User: The target is bacterial 6-carboxy-5,6,7,8-tetrahydropterin synthase.

Target sequence: MYYVTKIIHFCYGHRLLNYQGKCRDLHGHNGKVEVELEARQLDRRGMVRDFTEIKARLQQWIDTHLDHKMILRRDDPALAALRKLKEPLYVMEANPTAENLAKLIFDQTKRLGFPVRSVSLWETPSSFAAYHTSQD

Starting antibody Fv, numbered sequentially along each chain: VH: QVQLVQSGAEVKKPGASVKVSCKAFGYTFDDDYIHWVRQAPGQGLEWVGWISDFDGYINYAQKFQGRVTMTRDTSISTAYMELSRLRSDDTAVYYCARSKRPSRPMGIWGQGTMVTVSS VL: DIQMTQSPSSVSASVGDRVTIACRASESVNKYLNWYQQRPGKAPQLLIYAASSLQSGVPSRFSGSGSGTDFTLTINSLQPEDFATYYCQQDYIAPLTFGGGTKLEIK

Structure prediction before any mutation:
Amino acid sequence: MYYVTKIIHFCYGHRLLNYQGKCRDLHGHNGKVEVELEARQLDRRGMVRDFTEIKARLQQWIDTHLDHKMILRRDDPALAALRKLKEPLYVMEANPTAENLAKLIFDQTKRLGFPVRSVSLWETPSSFAAYHTSQD
Amino acid sequence: QVQLVQSGAEVKKPGASVKVSCKAFGYTFDDDYIHWVRQAPGQGLEWVGWISDFDGYINYAQKFQGRVTMTRDTSISTAYMELSRLRSDDTAVYYCARSKRPSRPMGIWGQGTMVTVSS
Amino acid sequence: DIQMTQSPSSVSASVGDRVTIACRASESVNKYLNWYQQRPGKAPQLLIYAASSLQSGVPSRFSGSGSGTDFTLTINSLQPEDFATYYCQQDYIAPLTFGGGTKLEIK
Repeated sequence: MYYVTKIIHFCYGHRLLNYQGKCRDLHGHNGKVEVELEARQLDRRGMVRDFTEIKARLQQWIDTHLDHKMILRRDDPALAALRKLKEPLYVMEANPTAENLAKLIFDQTKRLGFPVRSVSLWETPSSFAAYHTSQD
Repeated sequence: QVQLVQSGAEVKKPGASVKVSCKAFGYTFDDDYIHWVRQAPGQGLEWVGWISDFDGYINYAQKFQGRVTMTRDTSISTAYMELSRLRSDDTAVYYCARSKRPSRPMGIWGQGTMVTVSS
Repeated sequence: DIQMTQSPSSVSASVGDRVTIACRASESVNKYLNWYQQRPGKAPQLLIYAASSLQSGVPSRFSGSGSGTDFTLTINSLQPEDFATYYCQQDYIAPLTFGGGTKLEIK
């Protein structure tokens, strides 16, 4: 089994609804995401996937949809006000925890056509949340 | 001369399964995706899913999840699509198509396999 | 899922005419937009990939333009063999999705 990892940096804001603690208020992070791909066999060039392909699709998707965005749950009451201010937003179905953002990026990496094994999102230099396949 | 040749037409009853084959000539399964696309009579094109021909990586459209199985046999350059629990609205021509990475346009298409589901 | 909307659903034109077909995505697909031609009783054939790149062997009277959500296919100087149905298709994010098709009829 071969593995490769692409590291992507982006910055974002968010908050958690129905939460006791600091993350209840809008705040931001410089996020580091580690995307790990896997394959049993390499392609004709000896790669799991070409890093130029990952850059052309995955990094661009993150740059377009998540980078410099306020990431909020669909029913967050702040959305109406932020839309009136024309702030750049990304809306998701679940609280935008590091765990759910890691899963979002995992699912999008899969939909972009990459054989993703795991995604780790570091919100600080010392802590991360991860999502990975159960080998199905 | 790259081409994809599909198995012949099938007539099935509701509840049955069908397995369509797609054999590649003029290239090897080493770098591409095989897609399955269907077209009901008089209707547009509908993507069923893909399988990576070299490592077997799969993505199915949610509509078919749980009923479709895509496989490939690299030793004979052949891809397969099996659709189970057939319904009358599965009646369609089923195409296989090859795409290259990274942009993945479907540049080579099989001739199509008519699958008819009737009681 | 990214919905692809084509317009018009059909068009009648004469040989020599210029025909334009529109395709709109429900969200950005960047440049990852393809055009296919399907003649009656035949498999689809790739015309344009990556929004504007002409597939090998396709006549230069076909061209594509656009990025993001809005795309067009243009046929300059329509020929009798161009009678077919045309589909746009995004290959940005699975599930891959097609437009509803545009049937081009010769007057």

Reply: All structures and binding changes here are computational predictions rather than measurements.

User: Does heavy R101->S + heavy R104->W make this antibody a better binder?

Reply: No, a far worse one is predicted. Originally, heavy R101 forms salt bridges with target D43 and E53, and heavy R104 hydrogen-bonds to the target L112 backbone. The variant cannot be placed reliably, so its contacts are unknown and neither mutation can be singled out.

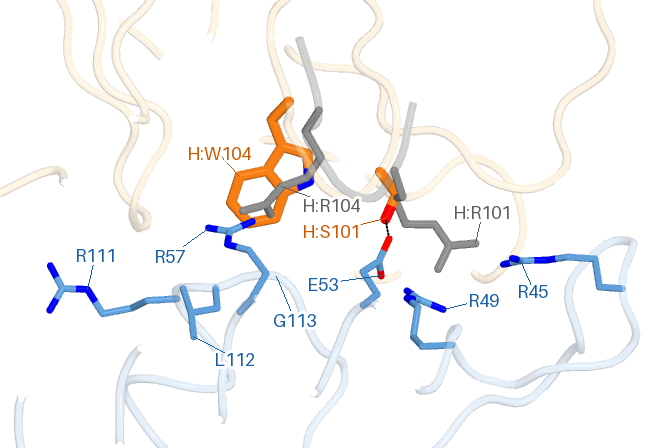
Heavy R101->S + heavy R104->W near target E53, R57 and L112, with old side chains gray, new ones orange and target residues blue. The close-ups each come from a single predicted structure, whose polar contacts are dashed; the description keeps to bonds found in a majority of the models.

User: Is heavy Y57->V + light Y32->I an upgrade over the starting design?

Reply: No, it's a large predicted downgrade. Heavy Y57 lies against target G113, F114 and P115, light Y32 lies against target R57, and both hydrogen-bond to target backbone. Smaller aliphatic side chains probably cannot replace them, though there is no trustworthy structure to confirm this.

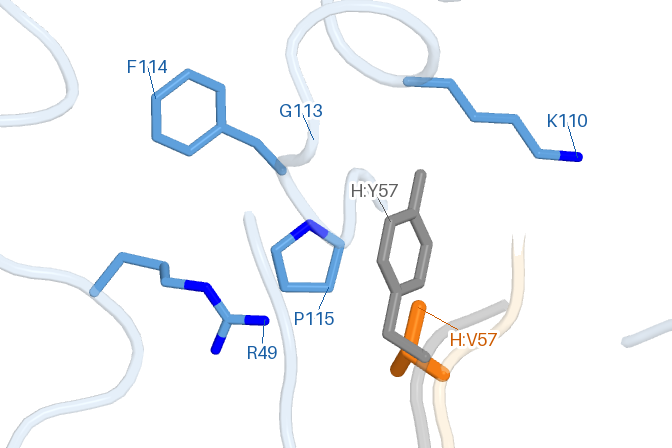
Heavy Y57->V, overlaid on the earlier pose, beside target G113, F114 and P115.

User: Would light Y92->F + light A94->V be a step backward?

Reply: No, a predicted step forward, and it becomes the reference for further mutations. Light F92 keeps touching target L112, loses target W61, and packs against target R57 instead of hydrogen-bonding to it. Light V94 retains the backbone-to-backbone bond with target R111, which gains a salt bridge to light E27. Greater hydrophobicity may suit this patch, but the two mutations arrive together.

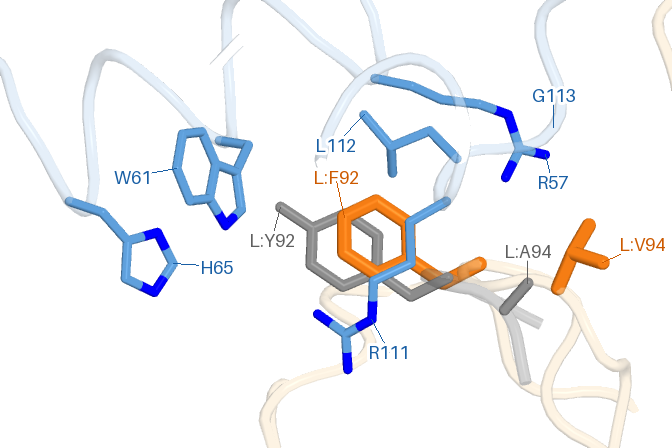
Light Y92->F + light A94->V with target R57, W61, R111 and L112.

User: How does light E27->F look for binding?

Reply: Very poor; predicted binding deteriorates sharply. Phenylalanine cannot keep the glutamate's salt bridge to target R111. That is a plausible cause, although the variant's placement is too uncertain to read.

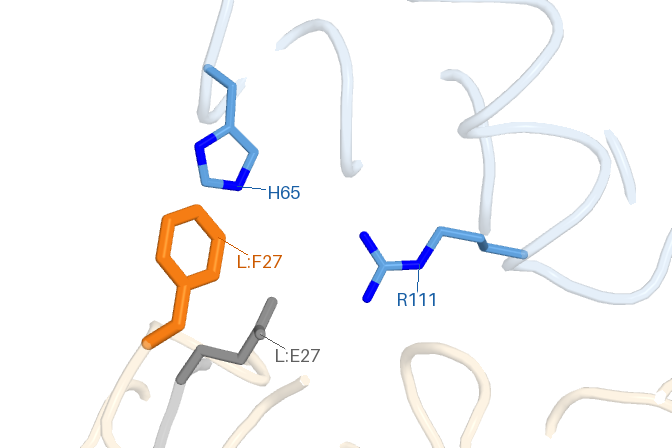
Light E27->F with target H65 and R111.

User: Is light N30->F harmful or helpful?

Reply: Helpful, according to the prediction, so the reference takes it on. The asparagine contacts and hydrogen-bonds to target Q60 alone, whereas the ring spreads across target Q60, W61 and T64. Broader packing on this helix seems to outweigh the lost bond.

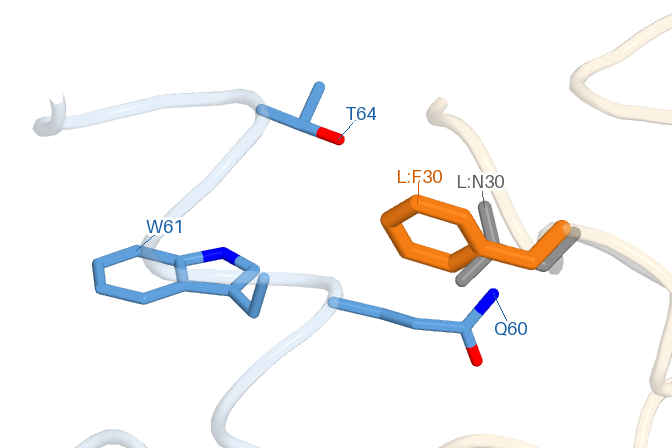
Light N30->F with target Q60, W61 and T64.

User: Does the heavy S103->G + light D91->S variant bind less well than the reference?

Reply: Yes, far less well in the model. Heavy S103 has no stable contact, and glycine only grazes target R57. Light position 91 keeps its backbone hydrogen bond to that arginine. These contacts don't explain the drop; a looser loop or lost negative charge might.

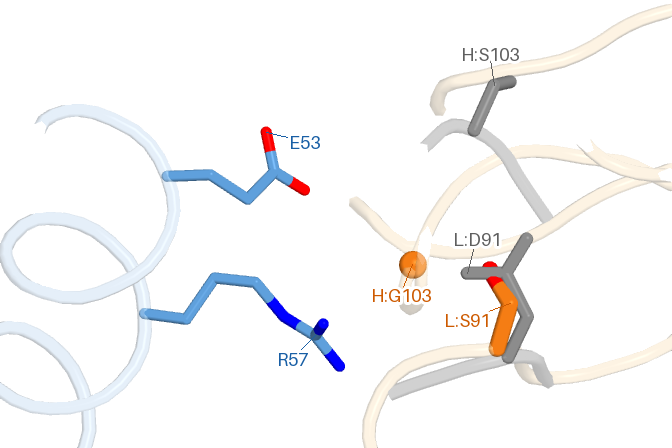
Heavy S103->G + light D91->S with target E53 and R57.

User: Does heavy S52->Y + light I93->F make a better binder?

Reply: Yes, it is predicted to, and both mutations join the reference. Light F93 keeps isoleucine's contacts with target R111 and L112 and also reaches target W61. Heavy Y52 just brushes target R49, where serine has no lasting contact, and heavy D30 gains a salt bridge to that arginine. The added aromatic packing may help, though this variant doesn't isolate it.

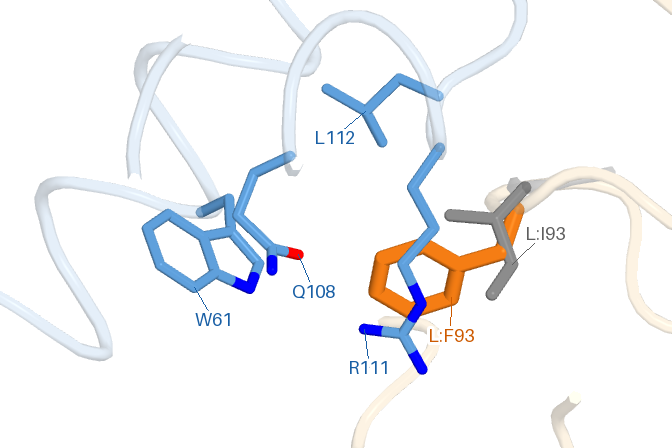
Light I93->F with target W61, R111 and L112.

User: Is light V94->A an upgrade over the reference?

Reply: No, it's a predicted downgrade. The backbone bond to target R111 survives, but alanine loses valine's packing against target G113. Valine's extra bulk appears useful there.

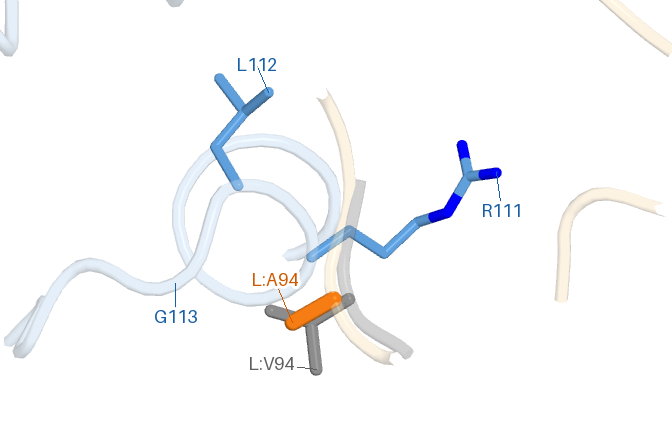
Light V94->A with target R111, L112 and G113.

User: Would heavy R101->S alone be a step backward?

Reply: Yes, computed binding worsens. In the reference, this arginine hydrogen-bonds to the target D50 backbone. Serine only skims target R45 and E53, and is presumably too short to make that bond.

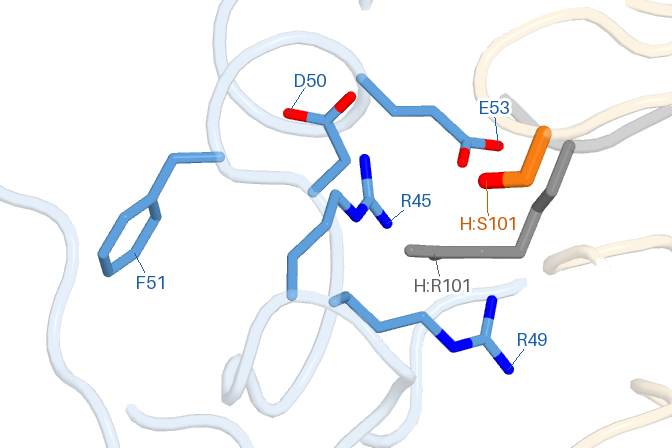
Heavy R101->S with target R45, D50 and E53.

User: How does heavy R101->S + light F92->Y look?

Reply: Poor; modelled binding deteriorates. The bond to target D50 disappears again. Light Y92 hydrogen-bonds to the target R57 backbone but lacks phenylalanine's contact with target W61. Since heavy R101->S also hurts alone, the tyrosine's share is unclear.

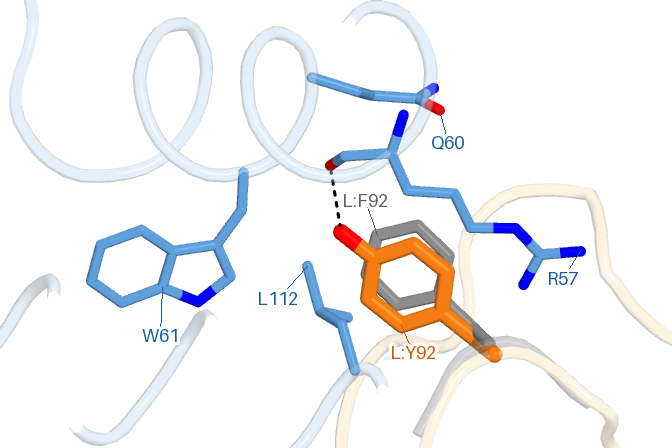
Light F92->Y with target R57, W61 and L112.

User: Is heavy D30->K harmful or helpful?

Reply: Harmful, the prediction suggests. Aspartate holds target R49 through a salt bridge and a backbone hydrogen bond, while lysine loses both and hardly reaches target R44. A positive charge probably suits this arginine-rich loop poorly.

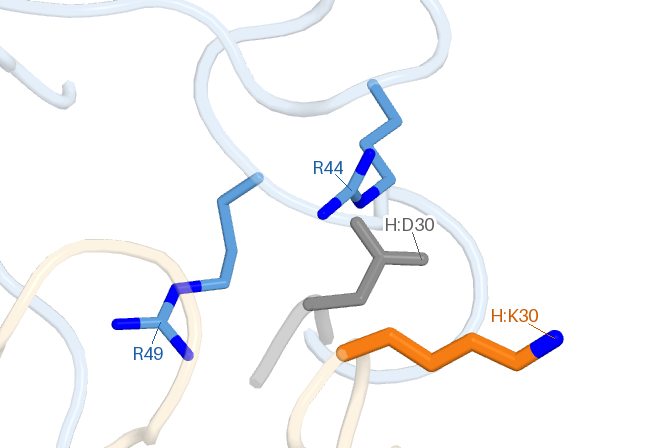
Heavy D30->K with target R44 and R49.

User: Does the light F93->L variant bind less well than the reference?

Reply: Yes, it is expected to bind less well. Leucine still meets target R111 and L112 but misses target W61. Hydrophobicity alone seems insufficient without the ring's reach.

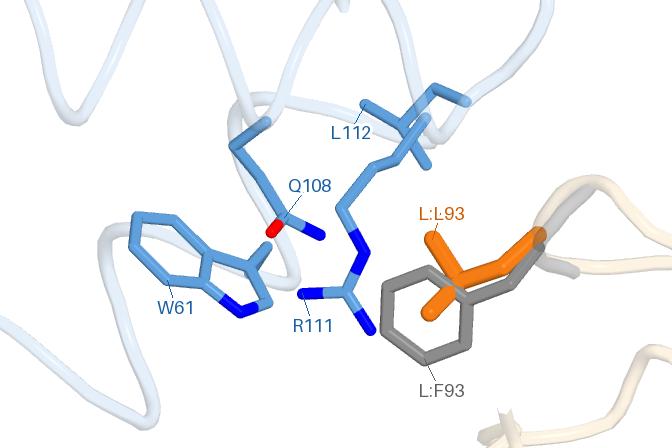
Light F93->L with target W61, R111 and L112.

User: Does light F93->I + light V94->A make a better binder?

Reply: No, a much worse one in the model. Isoleucine gives up target W61, and alanine gives up target G113 despite adding contacts with target R111. The drop exceeds that of light V94->A alone, which again points to the value of light F93.

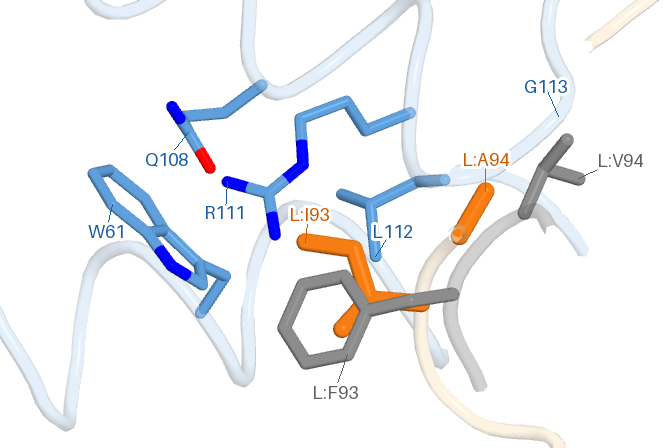
Light F93->I + light V94->A with target W61, R111, L112 and G113.

User: Is heavy Y57->G + heavy R104->G an upgrade?

Reply: No, it's a steep predicted downgrade, and the antibody shifts on the target. Heavy G57 loses the tyrosine's hold on target G113, F114 and P115, merely grazing target R49. Heavy G104 has no stable contact, whereas the arginine pairs with target E53 and bonds to the target L112 backbone. Either loss, or added flexibility, could be responsible.

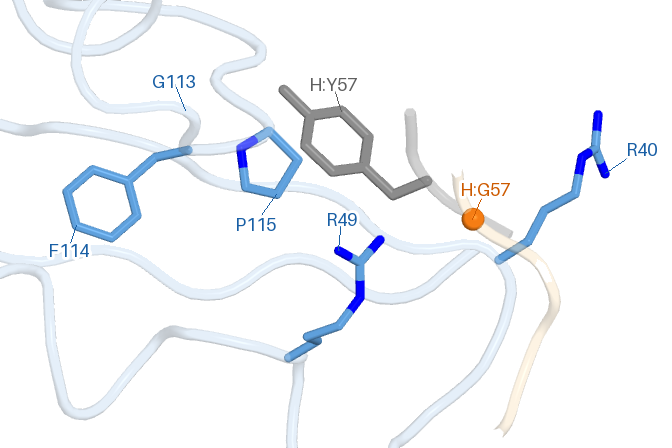
Heavy Y57->G with target R49, G113, F114 and P115.

User: Would heavy R104->W + light F92->Y be a step backward?

Reply: Yes, predicted binding worsens greatly. Tryptophan rests against target R57 and F114 but forfeits the arginine's polar links to target E53 and L112, and light Y92 again misses target W61. The new packing apparently cannot compensate, though neither mutation is tested alone.

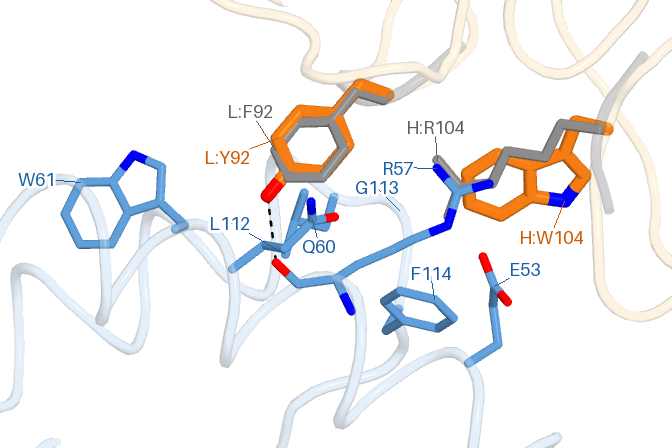
Heavy R104->W + light F92->Y with target E53, R57, W61, L112 and F114.

User: Which design is best overall?

Reply: The one carrying heavy S52->Y + light N30->F + light Y92->F + light I93->F + light A94->V. It is predicted to bind far better than the start, with a confidently modelled interface.

Final sequence: VH: QVQLVQSGAEVKKPGASVKVSCKAFGYTFDDDYIHWVRQAPGQGLEWVGWIYDFDGYINYAQKFQGRVTMTRDTSISTAYMELSRLRSDDTAVYYCARSKRPSRPMGIWGQGTMVTVSS VL: DIQMTQSPSSVSASVGDRVTIACRASESVFKYLNWYQQRPGKAPQLLIYAASSLQSGVPSRFSGSGSGTDFTLTINSLQPEDFATYYCQQDFFVPLTFGGGTKLEIK

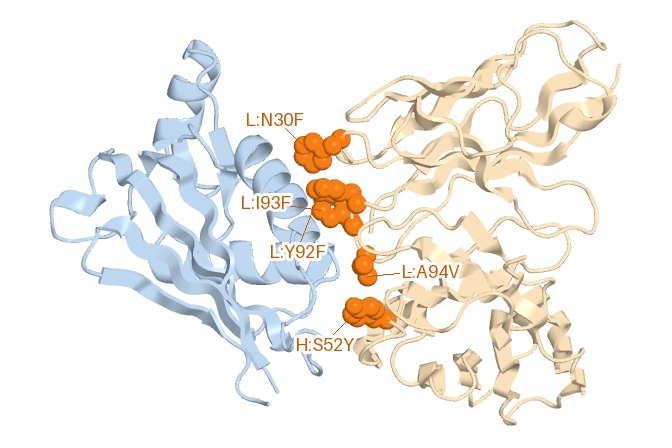
The whole final complex, with the target pale blue, the binder pale orange and side chains that differ from the start as orange spheres.

User: What does this target want from a binder?

Reply: The predictions favor hydrophobic packing around target W61, L112 and G113: phenylalanine at light 30 and 93, valine at light 94 and, less certainly, phenylalanine at light 92. They also favor acids facing target arginines, with light E27 at target R111 and heavy D30 at target R49, and the long heavy R101 reaching the target D50 backbone.

Heavy Y57, heavy R104, light Y32 and light D91 look worth keeping, though that evidence comes only from paired mutations. The predictions argue against removing or reversing those acidic charges, shortening the heavy-chain arginines, and shrinking light F93 or V94.